# Editing a nanobody against a PqqD family protein

Target, a PqqD family protein from Parvularculaceae: MYVVPDRVVAAPVPEGVAILNTQTNRYYTLNSVGEYIWRGLCDGQTSDVIIAGLAETYDVEASRAEADLSALLSQLENAGLIAQSNEPA

Starting nanobody, numbered sequentially: QVQLQESGGGLVQAGGSLRLSCAASGSTSSLFYMGWYRQAPGKEREFVAGIDRYGVTNYADSVKGRFTISRDNDTVYLQMNSLKPEDTAVYYCAASNSNLFVDEPDYDYWGQGTQVTVSS

Folding the sequences together gives this model.
Amino acid sequence: MYVVPDRVVAAPVPEGVAILNTQTNRYYTLNSVGEYIWRGLCDGQTSDVIIAGLAETYDVEASRAEADLSALLSQLENAGLIAQSNEPA
Amino acid sequence: QVQLQESGGGLVQAGGSLRLSCAASGSTSSLFYMGWYRQAPGKEREFVAGIDRYGVTNYADSVKGRFTISRDNDTVYLQMNSLKPEDTAVYYCAASNSNLFVDEPDYDYWGQGTQVTVSS
Repeated sequence: MYVVPDRVVAAPVPEGVAILNTQTNRYYTLNSVGEYIWRGLCDGQTSDVIIAGLAETYDVEASRAEADLSALLSQLENAGLIAQSNEPA
Repeated sequence: QVQLQESGGGLVQAGGSLRLSCAASGSTSSLFYMGWYRQAPGKEREFVAGIDRYGVTNYADSVKGRFTISRDNDTVYLQMNSLKPEDTAVYYCAASNSNLFVDEPDYDYWGQGTQVTVSS
């Protein structure tokens, strides 16, 4: 299960979301597809729910959505924008 | 490893049109985002347009309404209408495996560029 640390601040922008890691002072941006994933994470949705939502919203194969989600989760974690929780889902 | 090859550049009169193409080859299954940048002599490289594999597009303000980006699998196109002399530049195709962009674009792959010259 992933959580967004308190040190991370996000704000909506016209084409997606802007995210600041206040510990590193690095800015990041996601488009609307990335924002969809980001909001699902902030709402505590599971990967299965996010994948299903991507496939339905964008009319893409679930396997494609799963691969894109997995890649983005890795990137977000590497950037310090999300962290894994020890608590059960 | 991905290779990007641009085509479609050339000389055109102001008000005219050109269509650029960029074909990606190699290990393209991980490509998420493709787009176009341009660099005029003496200026920094600037973003023109981008499109992800979900079809979501974005454009620089300077080209909105005149340029249209589209994508067919691993080939991206840039339709450039109502061209101005200010559009003269080398146009570079770029691609990324990543949807997450840092302060400045950090694309994984770049083409060699194609010259677009708009005469007045």

All structures and binding effects described here were computed by a prediction model, not measured in the lab.

## Mutant 1: Arg53Gln and Leu100Gly

Arg53Gln in CDR2 and Leu100Gly in CDR3 left predicted binding essentially unchanged. Neither the starting nanobody nor the mutant had a reliable placement on the target, so there were no contacts to compare. The starting design remained the parent, meaning the best design so far.

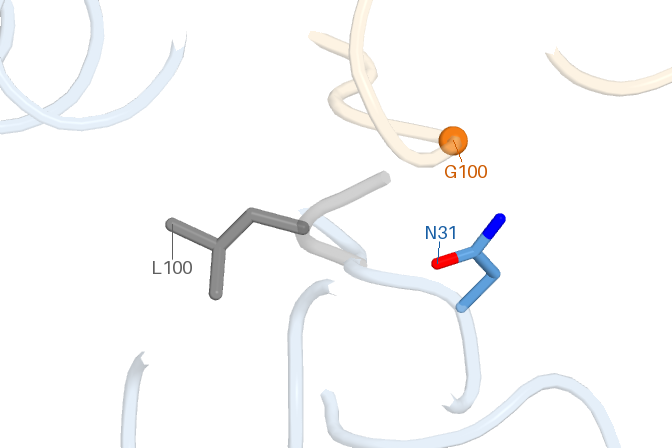
Leu100Gly near target Asn31, with the parent laid onto the mutant's pose; in close-ups, old side chains are gray, new ones orange and target residues blue. In every panel, a dashed line is a polar contact in that particular model; the discussion ignores those that don't recur across predictions.

## Mutant 2: Phe32Tyr and Asp52Leu

With Phe32Tyr in CDR1 and Asp52Leu in CDR2, the modelled interaction got weaker. One edit added a hydroxyl and the other swapped a charge for a hydrophobic group, but the binding position was still too uncertain to explain the loss. Both were dropped.

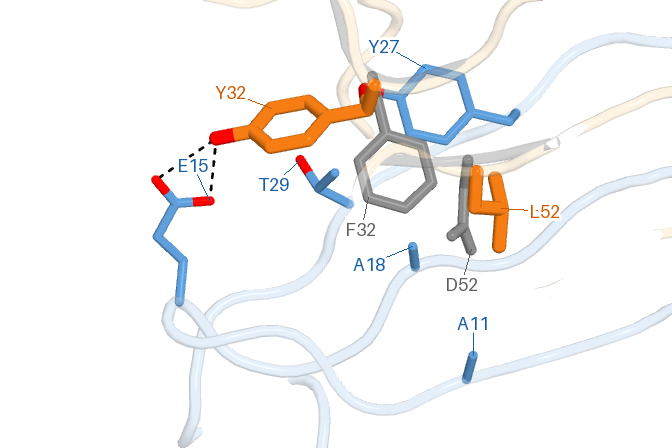
Phe32Tyr and Asp52Leu with target Glu15, Tyr27 and Thr29, the parent laid onto the mutant's pose.

## Mutant 3: Arg53Trp and Phe101His

Pairing Arg53Trp in CDR2 with Phe101His in CDR3 brought no real predicted change. The nanobody still had no convincing way to sit on the target, and the parent stayed.

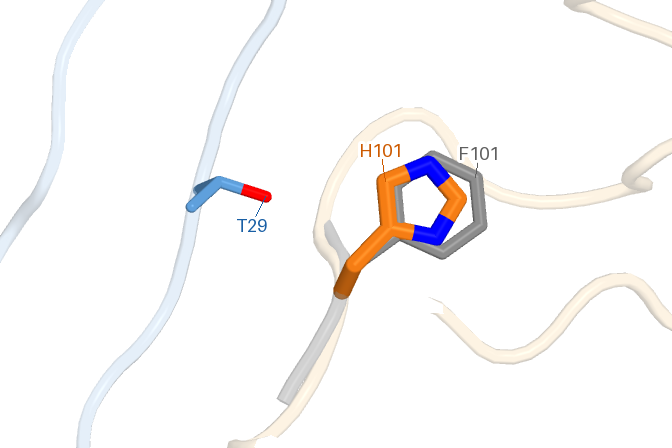
Phe101His beside target Thr29.

## Mutant 4: Asn99Ile

Asn99Ile in CDR3 produced a large predicted gain, and the mutant became the parent. Where Asn99 had no trustworthy contacts, Ile99 rested against Asp68 and Leu72 on a target helix, and its backbone hydrogen-bonded to target Gln75.

Asparagine is polar and costly to bury without hydrogen-bond partners. Isoleucine probably suited the hydrophobic surface of Leu72 better, anchoring the loop so that a defined complex could form.

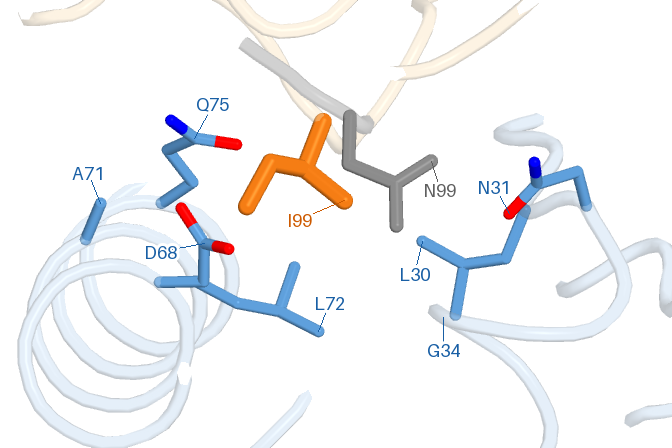
Asn99Ile among target residues including Asp68, Leu72 and Gln75.

## Mutant 5: Val102Pro

Val102Pro in CDR3 was neutral for the modelled interaction. Proline lay against Tyr28 on a target strand, just as valine had. Either compact, nonpolar side chain apparently served there, and the edit was not kept.

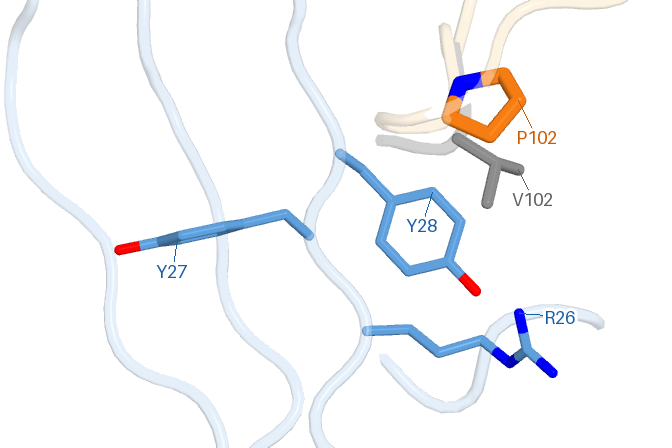
Val102Pro beside target Arg26, Tyr27 and Tyr28.

## Mutant 6: Arg53Gln and Phe101Ser

Arg53Gln and Phe101Ser together were predicted to destabilize the complex severely, leaving no dependable pose. In the parent, Arg53 lay against target Arg64 despite their like charges, and Phe101 made a backbone-to-backbone hydrogen bond with target Thr29.

Glutamine removed the charge conflict but offered less packing surface. Serine could in principle keep the backbone bond, though it may have supported the loop less well. The two effects could not be separated, and neither edit was retained.

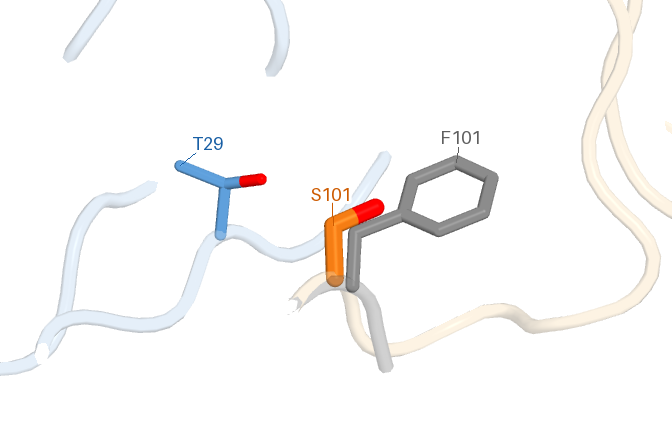
Phe101Ser next to target Thr29.

## Mutant 7: Ile99Leu

Ile99Leu gave a predicted loss. Leucine still touched target Leu72, but traded the contact with Asp68 for one with Val33 and lacked the backbone hydrogen bond to Gln75. Binder Ser29 also lost its backbone hydrogen bond to target Arg64.

These side chains are isomers, so shape seemed to matter as well as hydrophobicity. Isoleucine branches closer to the backbone, which may have held the loop in a better position. It stayed in the parent.

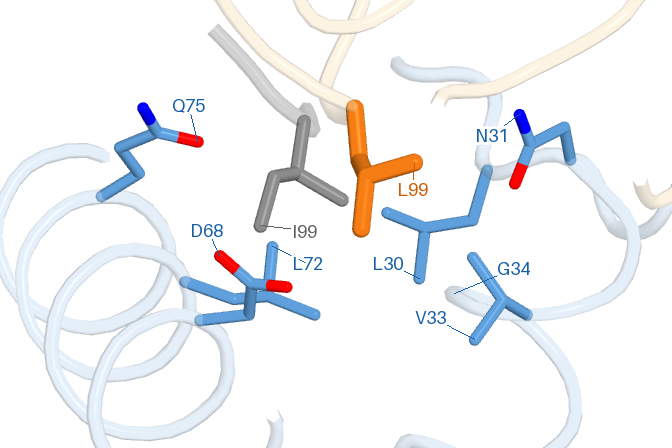
Ile99Leu with target residues including Val33, Asp68, Leu72 and Gln75.

## Mutant 8: Phe101Ile and Asp103Leu

The CDR3 edits Phe101Ile and Asp103Leu made the modelled interaction much weaker. Ile101 kept the backbone bond to target Thr29 and added packing against Thr29 and Asn31. However, Asp103 had formed a salt bridge with target Arg26 and a backbone hydrogen bond with Tyr27, whereas Leu103 merely leaned on Tyr27.

Binder Ile99 and Leu100 also lost their backbone bonds to target Gln75, as did binder Ser29 to target Arg64. The new packing seemingly could not make up for the missing polar contacts, though either edit could have been responsible. Both were discarded.

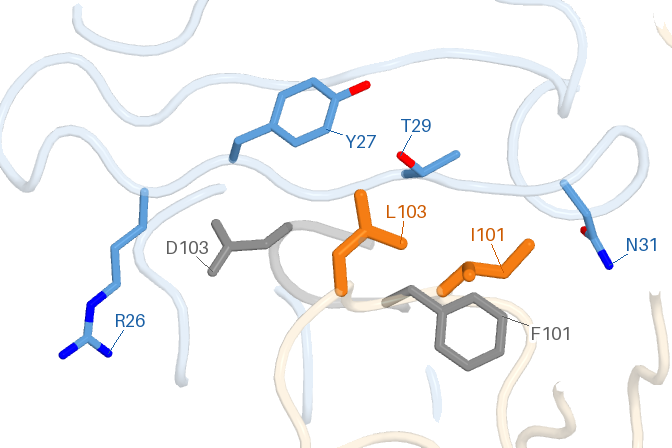
Phe101Ile and Asp103Leu against target Arg26, Tyr27, Thr29 and Asn31.

## Mutant 9: Tyr54His and Asn58Tyr

In CDR2, Tyr54His and Asn58Tyr caused a large predicted loss, and the pose became unreliable. Binder Tyr54 had nestled among target Val33, Tyr58, Val60 and Asp68 while hydrogen-bonding to Asp68. Binder Asn58 had touched target Glu15.

The smaller, more polar histidine plausibly filled that pocket poorly, although the bulky tyrosine at binder position 58 could also have interfered. The parent was kept.

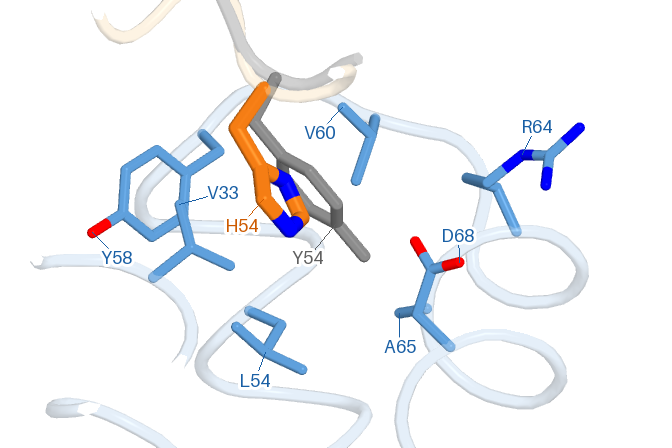
Tyr54His near target Val33, Tyr58, Val60 and Asp68, with the mutant laid onto the parent's pose.

## Mutant 10: Tyr33Asn and Val102Pro

Combining Tyr33Asn in CDR1 with Val102Pro left the predicted stability about where it was. Tyr33 had packed against target Asn31 and hydrogen-bonded to it, while Asn33 found no consistent partner. Pro102 only grazed target Tyr27 and Tyr28.

Since Val102Pro alone had been neutral, the Tyr33 contact looked dispensable. Neither edit was carried forward.

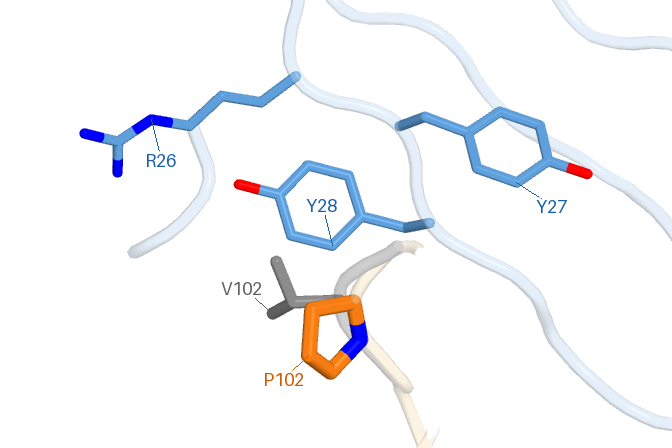
Val102Pro alongside target Arg26, Tyr27 and Tyr28.

## Mutant 11: Arg53Glu and Leu100Met

The modelled interaction became far weaker with Arg53Glu and Leu100Met, and no credible pose remained. Leu100 had occupied a largely hydrophobic pocket formed by target Tyr28, Leu30, Gln75, Leu76 and Leu81, with its backbone bonded to Gln75.

Glutamate at 53 might have been expected to attract target Arg64, but the pair showed no such benefit. Flexible, unbranched methionine may have fitted the pocket less snugly, though its effect was not isolated. The parent stood.

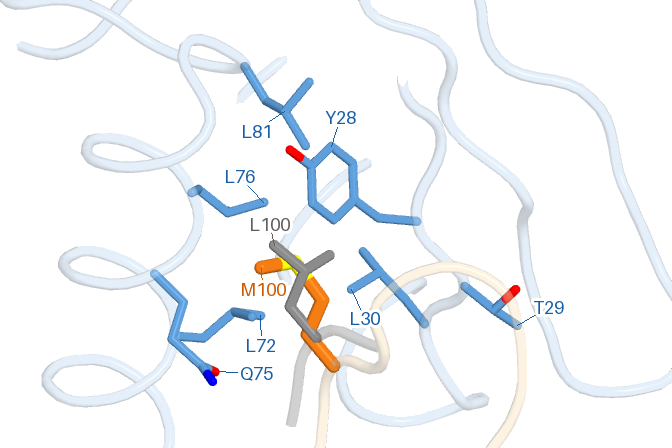
Leu100Met among target residues including Tyr28, Leu30, Gln75, Leu76 and Leu81.

## Mutant 12: Ile99Gly and Leu100Phe

Ile99Gly with Leu100Phe was predicted to destabilize the complex greatly. The nanobody shifted, and Gly99 held no lasting contact. Phe100 sat outside the leucine's pocket, against target Asn31, Val33, Gly34, Ile37, Asp68 and Leu72, with a backbone bond to Asn31. It had apparently moved into the space Ile99 vacated.

Binder Arg53 gained a salt bridge to target Asp68, and binder Phe101 met target Tyr28 but lost its backbone bond to Thr29. Binder Phe32 and Tyr33 also came away from target Val33 and Asn31, respectively. The new contacts seemed a poor exchange for the original arrangement, and the edits were dropped.

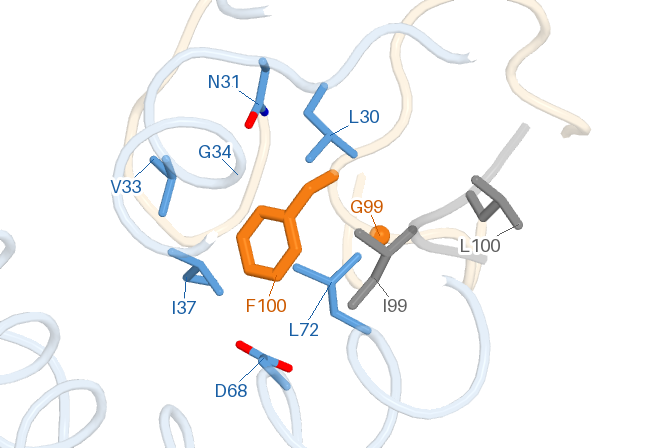
Ile99Gly and Leu100Phe near target Asn31, Val33, Ile37, Asp68 and Leu72, with the parent laid onto the mutant's pose.

## Mutant 13: Arg53Trp and Val102Pro

With Arg53Trp and Val102Pro, the modelled interaction got stronger, and both edits entered the parent. Trp53 packed against target Arg64 without the like-charge conflict, Pro102 preserved the contact with target Tyr28, and binder Leu31 gained a backbone hydrogen bond to Arg64.

Val102Pro alone had changed little, which pointed to tryptophan, perhaps helped by the proline. A broad aromatic ring is a good partner for arginine, and neither glutamine nor glutamate had offered one. Arg53Trp had brought no predicted gain in mutant 3, possibly because that design lacked Ile99 and carried His101.

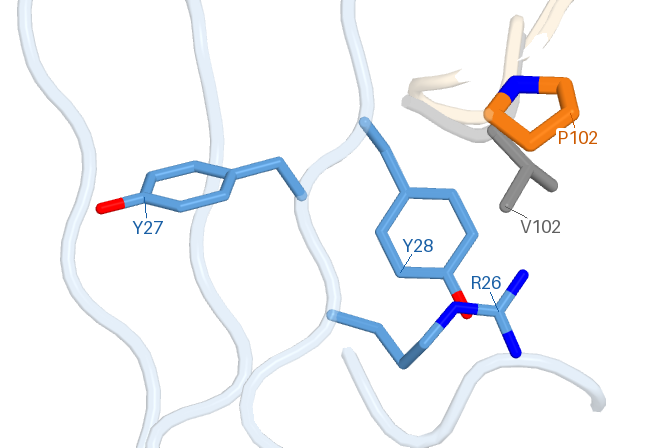
Val102Pro with target Arg26, Tyr27 and Tyr28.

## Mutant 14: Asp52Val

On its own, Asp52Val led to a large predicted loss and an uncertain pose. Asp52 had hydrogen-bonded to target Asn31, which valine's side chain cannot do. That polar contact was probably important, consistent with the loss in mutant 2, where leucine took this position alongside another edit. Aspartate was retained.

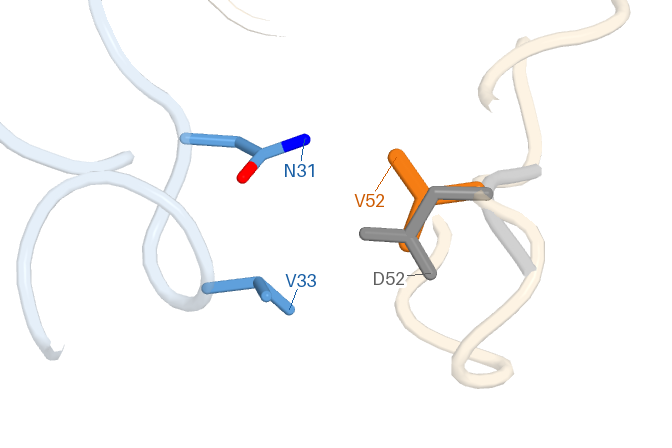
Asp52Val next to target Asn31 and Val33.

## Mutant 15: Phe101Leu and Asp103Glu

Phe101Leu and Asp103Glu were predicted to stabilize the complex, making this mutant the new parent. Leu101 maintained the backbone pairing with target Thr29. Glu103 still rested on target Tyr27 but lacked aspartate's backbone bond to it.

The contacts did not explain the gain, and neither edit could be credited alone. Unlike mutant 8, this pair preserved the negative charge at 103.

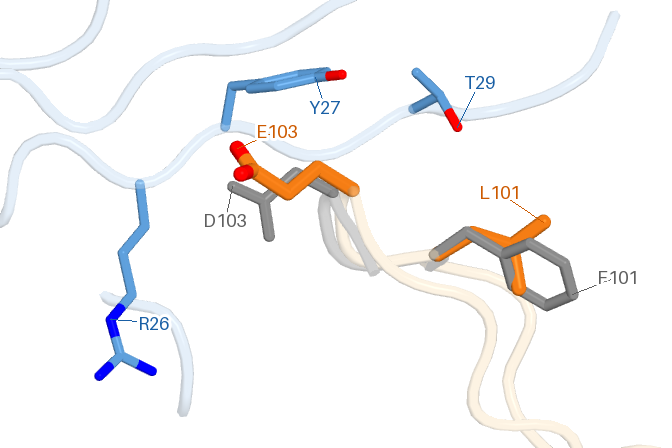
Phe101Leu and Asp103Glu beside target Arg26, Tyr27 and Thr29.

## Mutant 16: Ile99Arg and Leu101Ser

Ile99Arg and Leu101Ser sharply weakened the modelled interaction, and the nanobody no longer docked convincingly. Ile99 had packed against target Asp68 and Leu72, and Leu101 had paired with the Thr29 backbone.

A long, charged arginine probably suited the surface of Leu72 badly, even with Asp68 nearby. Serine at 101 had also featured in mutant 6's loss, so either edit could have contributed. Both were rejected.

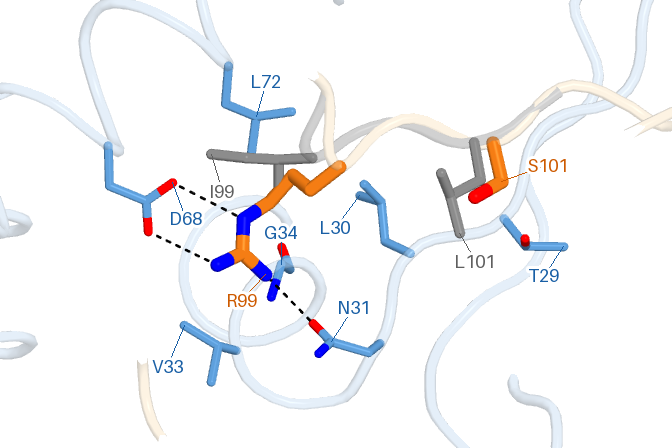
Ile99Arg and Leu101Ser with target residues including Thr29, Asp68 and Leu72.

## What this target wants from a binder

Mutant 15 was the best design overall, carrying Arg53Trp, Asn99Ile, Phe101Leu, Val102Pro and Asp103Glu. It had a confidently modelled interface and a large predicted gain over the start.

Final sequence: QVQLQESGGGLVQAGGSLRLSCAASGSTSSLFYMGWYRQAPGKEREFVAGIDWYGVTNYADSVKGRFTISRDNDTVYLQMNSLKPEDTAVYYCAASNSILLPEEPDYDYWGQGTQVTVSS

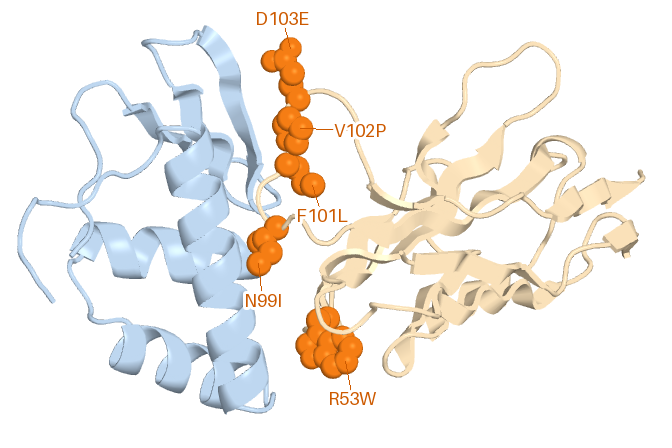
The final complex, with the target pale blue, the binder pale orange and side chains that differ from the start as orange spheres.

The predictions favored a hydrophobic CDR3 anchor: isoleucine at 99 against target Leu72 and leucine at 100 in the neighboring pocket, with their backbones bonded to Gln75. Along the target strand, they favored leucine at 101 pairing its backbone with Thr29, a compact residue at 102 on Tyr28, and an acidic residue at 103.

In CDR2, the preferred set was aspartate at 52 for target Asn31, tryptophan at 53 against Arg64, and tyrosine at 54 reaching Asp68. CDR1 added Leu31's backbone bond to target Arg64 and Phe32's packing on Val33 and Asp68, while binder Tyr33 appeared replaceable.

The clearest predicted liabilities were asparagine or even leucine at 99, and valine at 52. With less certainty, because they came from paired edits, the predictions also argued against replacing Tyr54 or Leu100, placing glycine or arginine at 99 or serine at 101, and removing the charge at 103.